A nanobody against a site-specific integrase

The target is a site-specific integrase, with the sequence: MKVRHRVLSDALLYTGMRYAEMQKFALNPHWYESEKKIIHLPRIADRKRKRVTPDRYIYLTRLGKVAVDRLFEDGYKYPSYIAFDGMLKTALKRSKLEVPKDATLSVKTFRKTYESWLVATYPESIPLIAMCQGHSEPTAMKYYLNIPFDKDEKKEIREHLVGWIVE

The starting nanobody, numbered sequentially along its chain, is: QVQLVESGGGLVQAGGSLRLSCAASGFTFSNYAAYWYRQAPGKEREWVAAINTDGDITRYADSVKGRFTISRDNAKNTVYLQMNSLKPEDTAVYYCNVRNPAYEDDDDEYWGQGTQVTVSA

A model of the two together, with the target as the first chain:
Amino acid sequence: MKVRHRVLSDALLYTGMRYAEMQKFALNPHWYESEKKIIHLPRIADRKRKRVTPDRYIYLTRLGKVAVDRLFEDGYKYPSYIAFDGMLKTALKRSKLEVPKDATLSVKTFRKTYESWLVATYPESIPLIAMCQGHSEPTAMKYYLNIPFDKDEKKEIREHLVGWIVE
Amino acid sequence: QVQLVESGGGLVQAGGSLRLSCAASGFTFSNYAAYWYRQAPGKEREWVAAINTDGDITRYADSVKGRFTISRDNAKNTVYLQMNSLKPEDTAVYYCNVRNPAYEDDDDEYWGQGTQVTVSA
């Protein structure tokens, strides 16, 4: 996978943005308050689905700030969802990584992973997590009903989340 | 025509018990996780309890642990909240919510209209 696609993957992972949101964010660097480690996502309407996501703020972890800073270093033309999803699946096959039998790797996997990490680590902050991820609390609660991480995995997850707003 | 109808609310003295029910219709209830929320006057709605689709995993807010029990009967399309040792601070409108965990966003989520619970000193 190209180095620039890894930067995009990290940015998706550490922000939890939907892919369409990330594409718009890349064209609007002023939404990013780098010194505060905050991204302000304005309201985005999806005309085809009639879904409207309200304004929200994403608070970056330390690794999230690194990933987002790298996102703006070059003029990168973002691939379509389908093209990037295909690149991820190809990279998985080449890596020979074993995937758990009920897991599916896709572009959506980054957002799911990040939210599952936040909910598993900070379940008391589910209202904040839901706001940051742009959906209802019951949507975030599904990760609380199904925490798949053991103690060693949770310790590793905490390293990924260093510097998030509740730490 | 999807419906969630809560019942079982009312006036009760502190230390008493109530059992809330939420009857579902118009969809396959067993595919949905179920939740109880409550909203006291002048406060934001807060989560109370959750139960997964099978009923074998439950979660509770700290303020109600040990006093409240969520359960479900998928054959009757109903979720319950058994509330014991009630306190005046449990006074609120209680809402039933269900959500299909197969969806990633707020798709396929429903709310009831609520039932009033009042706990007098």

Everything said here about structures and binding comes from computed predictions, not from measurements.

In the first step, p.Asp106Asn is predicted to weaken binding greatly. Asp106, in the binder's CDR3 loop, rests against the target's His135 and Ser136 and hydrogen-bonds to Ser136 and Thr139. Asparagine keeps the shape but removes the charge and turns one hydrogen-bond acceptor into a donor, which probably upsets this network. The variant has no reliable placement on the target, and the starting design is kept.

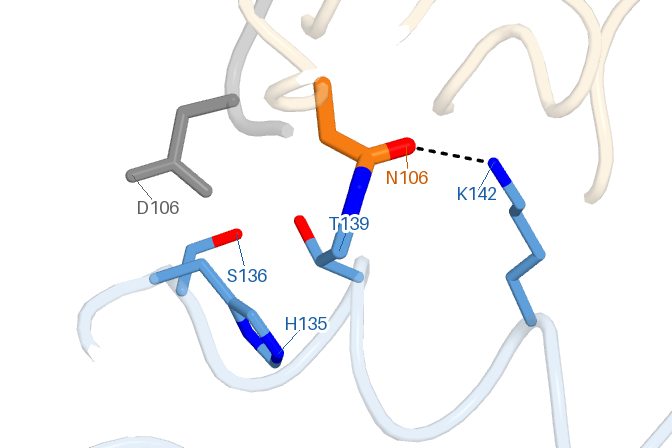
The p.Asp106Asn swap, with the old side chain in gray, the new one in orange and target residues His135, Ser136, Thr139 and Lys142 in blue. Only one of the repeated predictions is pictured each time, with dashes for its possible hydrogen bonds; only those that persist from model to model count as bonds in the text.

Variant p.Ile51Trp is classed as strongly affinity-lowering in the prediction. Ile51 of CDR2 only grazes the target's Leu145, so lost contact hardly explains why the modelled complex becomes uncertain. The large indole may instead displace the neighbouring binder residues Ala50 and Asn52, which both lean on that leucine.

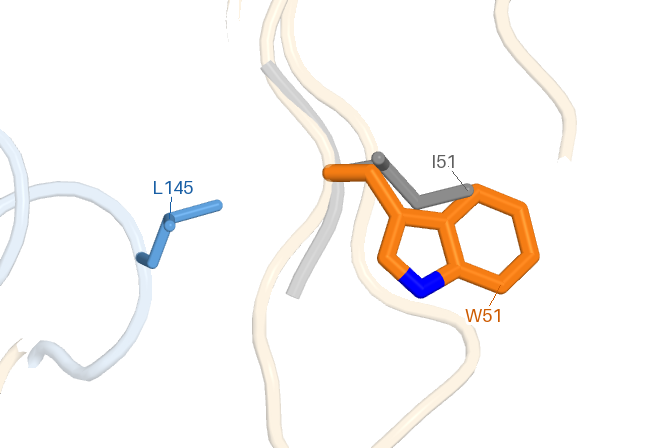
The p.Ile51Trp variant laid onto the earlier design's pose, beside target Leu145.

With p.Arg59Trp in place, the binder is expected to fall far short of the best design so far. Arg59 of CDR2 lies against the target's Tyr144 and hydrogen-bonds to its backbone. Tryptophan offers a broad surface but lacks the flexible reach of arginine, and plausibly cannot make the same bond. No convincing bound arrangement emerges.

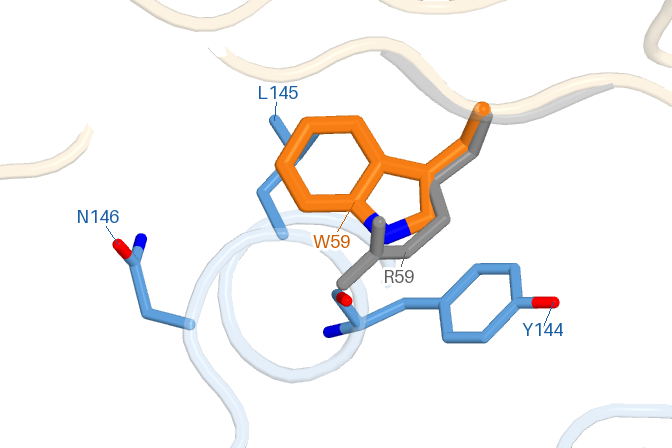
The p.Arg59Trp variant laid onto the earlier design's pose, beside target Tyr144, Leu145 and Asn146.

Comparing p.Asp106Trp with the best design so far gives a large predicted advantage to the existing design. The carboxylate that bonds to the target's Ser136 and Thr139 gives way to a bulky ring, and the binder cannot be placed with confidence. Since both a close mimic and a large aromatic fare badly here, this polar spot appears to need the small acidic group itself.

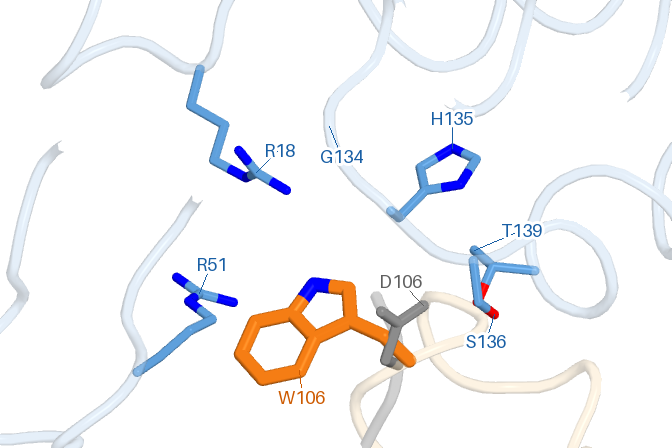
The p.Asp106Trp variant laid onto the earlier design's pose, among target residues including Arg18, His135, Ser136 and Thr139.

For p.Pro101Gln, the computed verdict is an impaired binder. Pro101 of CDR3 makes only glancing contact with the target's Lys142, and the glutamine variant yields no dependable contacts to compare. Proline restricts the backbone, so its value may lie in holding the loop in shape.

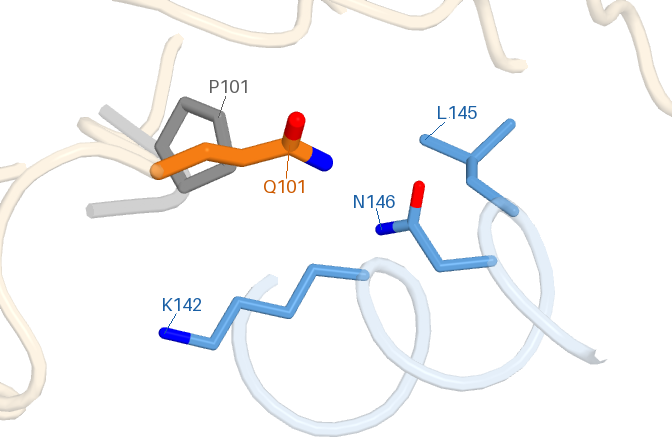
The p.Pro101Gln swap beside target Lys142, Leu145 and Asn146.

The swap p.Ala50Val is predicted to weaken binding sharply. The methyl group of Ala50, in CDR2, sits against the target's Leu145. Valine is more hydrophobic, but its branched side chain probably needs more room than this close fit allows, and the binder's position becomes uncertain.

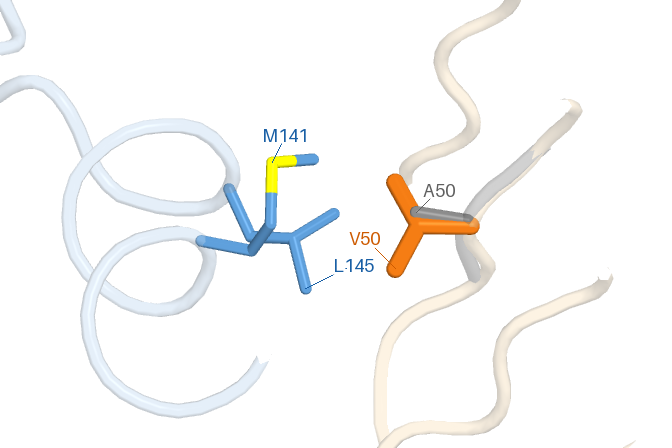
The p.Ala50Val variant laid onto the earlier design's pose, beside target Met141 and Leu145.

Variant p.Glu109Gln is modelled as strongly affinity-lowering. Glu109 of CDR3 hydrogen-bonds to the target's Ser136 and touches Pro138. Glutamine is neutral but similar in size and could in principle do both. It gives no trustworthy complex, however, and the contacts do not explain so large a loss.

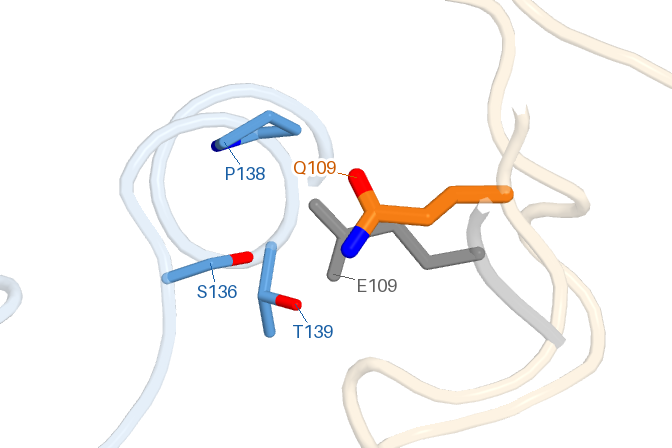
The p.Glu109Gln swap beside target Ser136, Pro138 and Thr139.

With p.Arg99Trp in place, the binder is predicted to do far worse than the best design so far. Arg99 of CDR3 lies along the target's Pro138 and Thr139 and hydrogen-bonds to the threonine, while sitting near the like charge of target Lys142. Tryptophan removes that charge, yet no clear binding mode remains, perhaps because a rigid ring cannot follow the path of a slender chain.

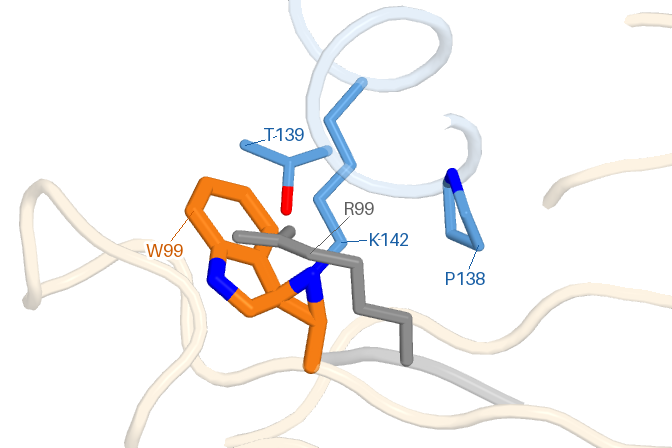
The p.Arg99Trp swap beside target Pro138, Thr139 and Lys142.

Between p.Ile57Phe and the best design so far, predicted binding heavily favors the latter, which is still the starting design. Ile57 is another CDR2 residue gathered around the target's Leu145. Phenylalanine leaves the complex poorly defined, which suggests, as at binder position 50, that fit counts for more than added hydrophobic surface.

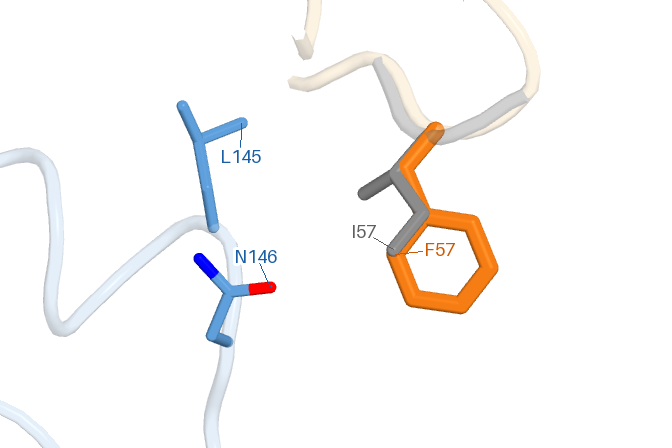
The p.Ile57Phe variant laid onto the earlier design's pose, beside target Leu145 and Asn146.

The swap p.Arg99Lys is predicted to strengthen binding greatly. Lysine keeps the packing against the target's Pro138 and Thr139, gives up the hydrogen bond, and no longer puts its charge close to target Lys142. Elsewhere, the binder's framework residue Trp111 reaches Pro138, while its Asp105 loses a salt bridge to target Arg111. Easing repulsion while keeping a slim, flexible chain would explain why lysine helps where tryptophan does not. Lys99 is carried forward.

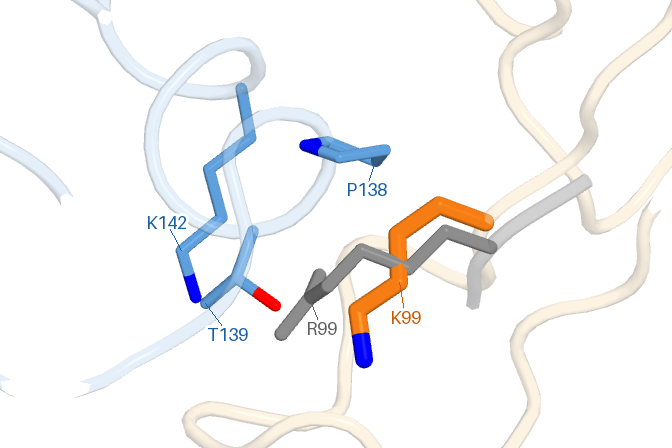
The p.Arg99Lys swap beside target Pro138, Thr139 and Lys142.

Variant p.Asn52Ser is computed to lower affinity by a wide margin. Although polar, Asn52 of CDR2 serves as a packing partner for the target's Leu145. The shorter serine may leave a gap there, and the variant finds no reliable position. Asn52 stays.

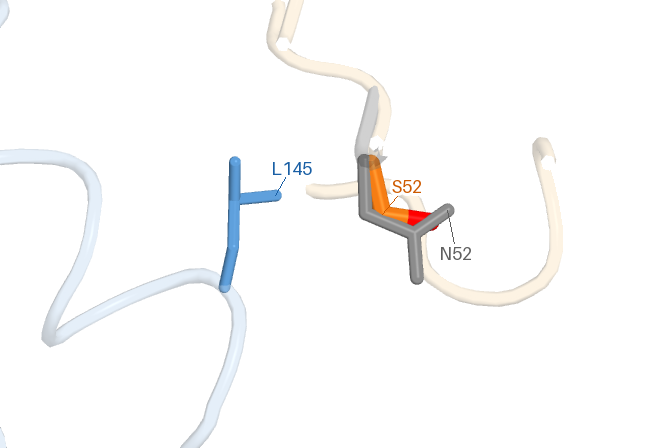
The p.Asn52Ser variant laid onto the earlier design's pose, beside target Leu145.

With p.Asp105Glu in place, the binder is expected to outperform the best design so far. Before the swap, this CDR3 aspartate forms salt bridges with the target's Arg18 and Arg49, and its backbone hydrogen-bonds to Thr139. Glutamate keeps the Arg18 bridge and the backbone bond but loses Arg49, and the binder's Tyr35 loses contact with target Pro138. These changes do not account for the gain, though a longer acid may meet the arginine-rich patch with less strain. Glu105 is kept alongside Lys99.

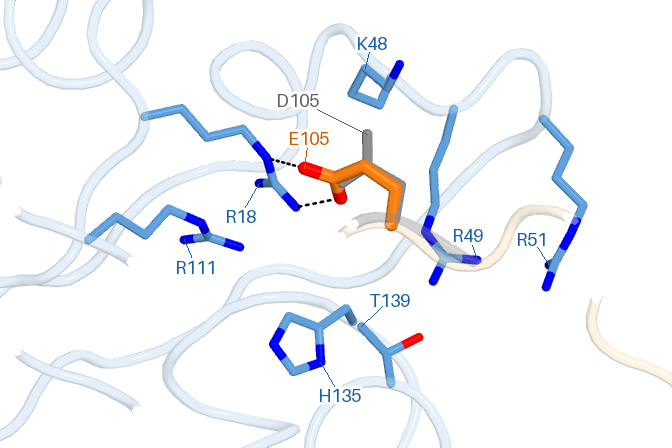
The p.Asp105Glu swap among target residues including Arg18, Arg49, Arg111 and Thr139.

Setting p.Ala33Ile against the best design so far gives roughly a tie in predicted binding. Ala33 of CDR1 scarcely reaches the target's Leu145, whereas isoleucine presses against both Leu145 and Lys142. The binder's Tyr35 gains packing with target Pro138 and hydrogen bonds to the backbones of Pro138 and Lys142, but leaves Leu145. The gains and the loss may offset each other, and the swap is not adopted.

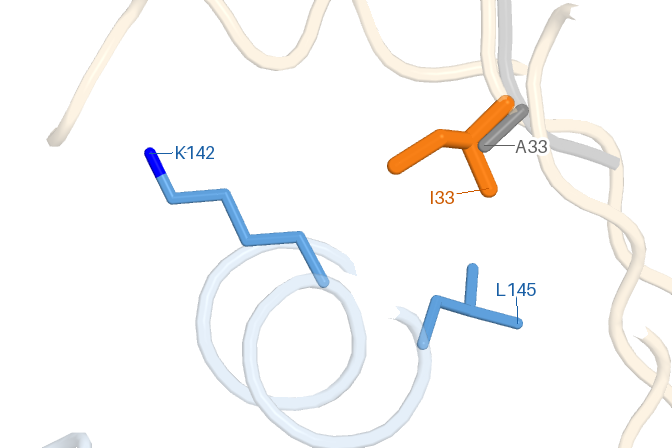
The p.Ala33Ile swap beside target Lys142 and Leu145.

For p.Lys99Gly, the predicted verdict is a severely impaired binder. Glycine removes the side chain that covers the target's Pro138 and Thr139 and may also loosen CDR3, and no credible complex results. Avoiding repulsion thus seems insufficient at this position unless the packing is preserved too. Lys99 remains.

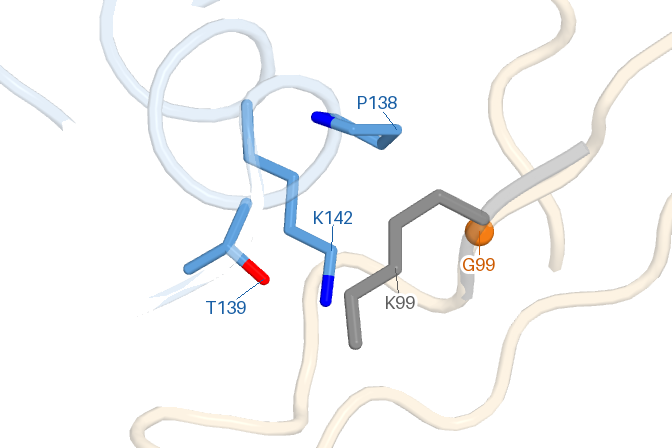
The p.Lys99Gly swap beside target Pro138, Thr139 and Lys142.

The swap p.Glu109Leu is predicted to strengthen binding. Leucine gives up the hydrogen bond to the target's Ser136 but stays against Pro138. The binder's Tyr35 regains contact with that proline as Lys99 loses it. Neither the charge nor the hydrogen bond therefore seems essential here, and a nonpolar side chain may suit the proline ring better than either the acid or its amide, although glutamine was tried on an earlier design. Leu109 is kept.

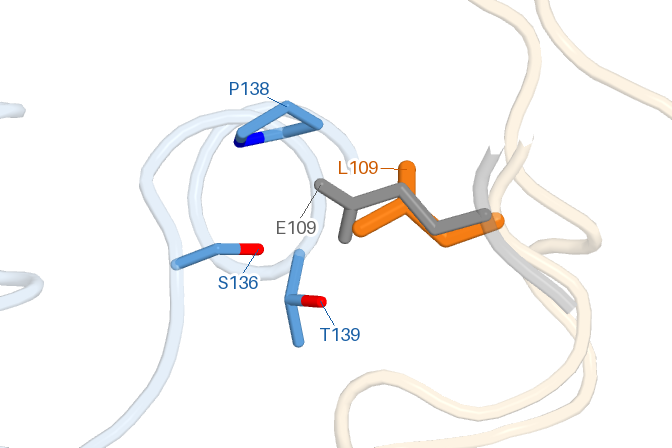
The p.Glu109Leu swap beside target Ser136, Pro138 and Thr139.

The best design overall is p.Arg99Lys + p.Asp105Glu + p.Glu109Leu. It is predicted to bind far better than the starting nanobody, with moderate confidence in the modelled interface.

Its sequence is: QVQLVESGGGLVQAGGSLRLSCAASGFTFSNYAAYWYRQAPGKEREWVAAINTDGDITRYADSVKGRFTISRDNAKNTVYLQMNSLKPEDTAVYYCNVKNPAYEEDDDLYWGQGTQVTVSA

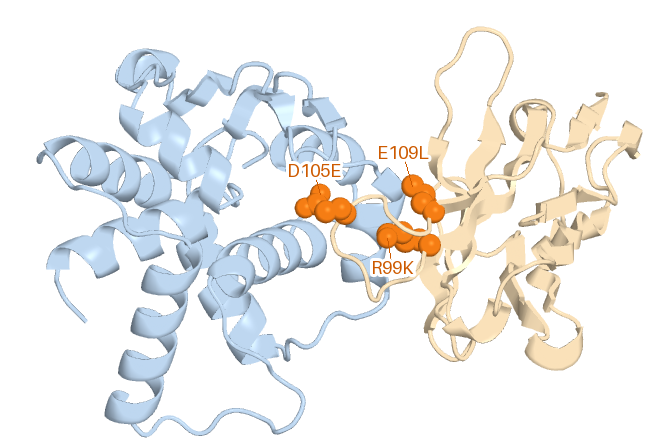
The whole final complex, with the target in pale blue, the binder in pale orange and the side chains changed by p.Arg99Lys + p.Asp105Glu + p.Glu109Leu as orange spheres.

Against this target, the predictions favor close packing along the helix that runs through Pro138 and Leu145. The binder surrounds Pro138 with Tyr35, Tyr37, Asn97, Trp111 and a nonpolar Leu109, and lays a slender Lys99 against target Thr139. Its Trp47 covers target Met141 and Tyr144, and its Arg59 bonds to the Tyr144 backbone. Around target Leu145, the binder's Ala50, Asn52 and Ile57 do best at their original sizes.

Beside the helix, the predictions favor an acidic CDR3, with Glu104 pairing with target Lys112, Glu105 with target Arg18 and Arg111, and Asp106 hydrogen-bonding to target Ser136 and Thr139. They disfavor added bulk at binder positions 50, 51 and 57, tryptophan at 59, 99 or 106, trimming 52 to serine or 99 to glycine, glutamine in place of Pro101, and amides in place of the acids at 106 and 109. They also suggest keeping positive charge clear of the target's Lys142.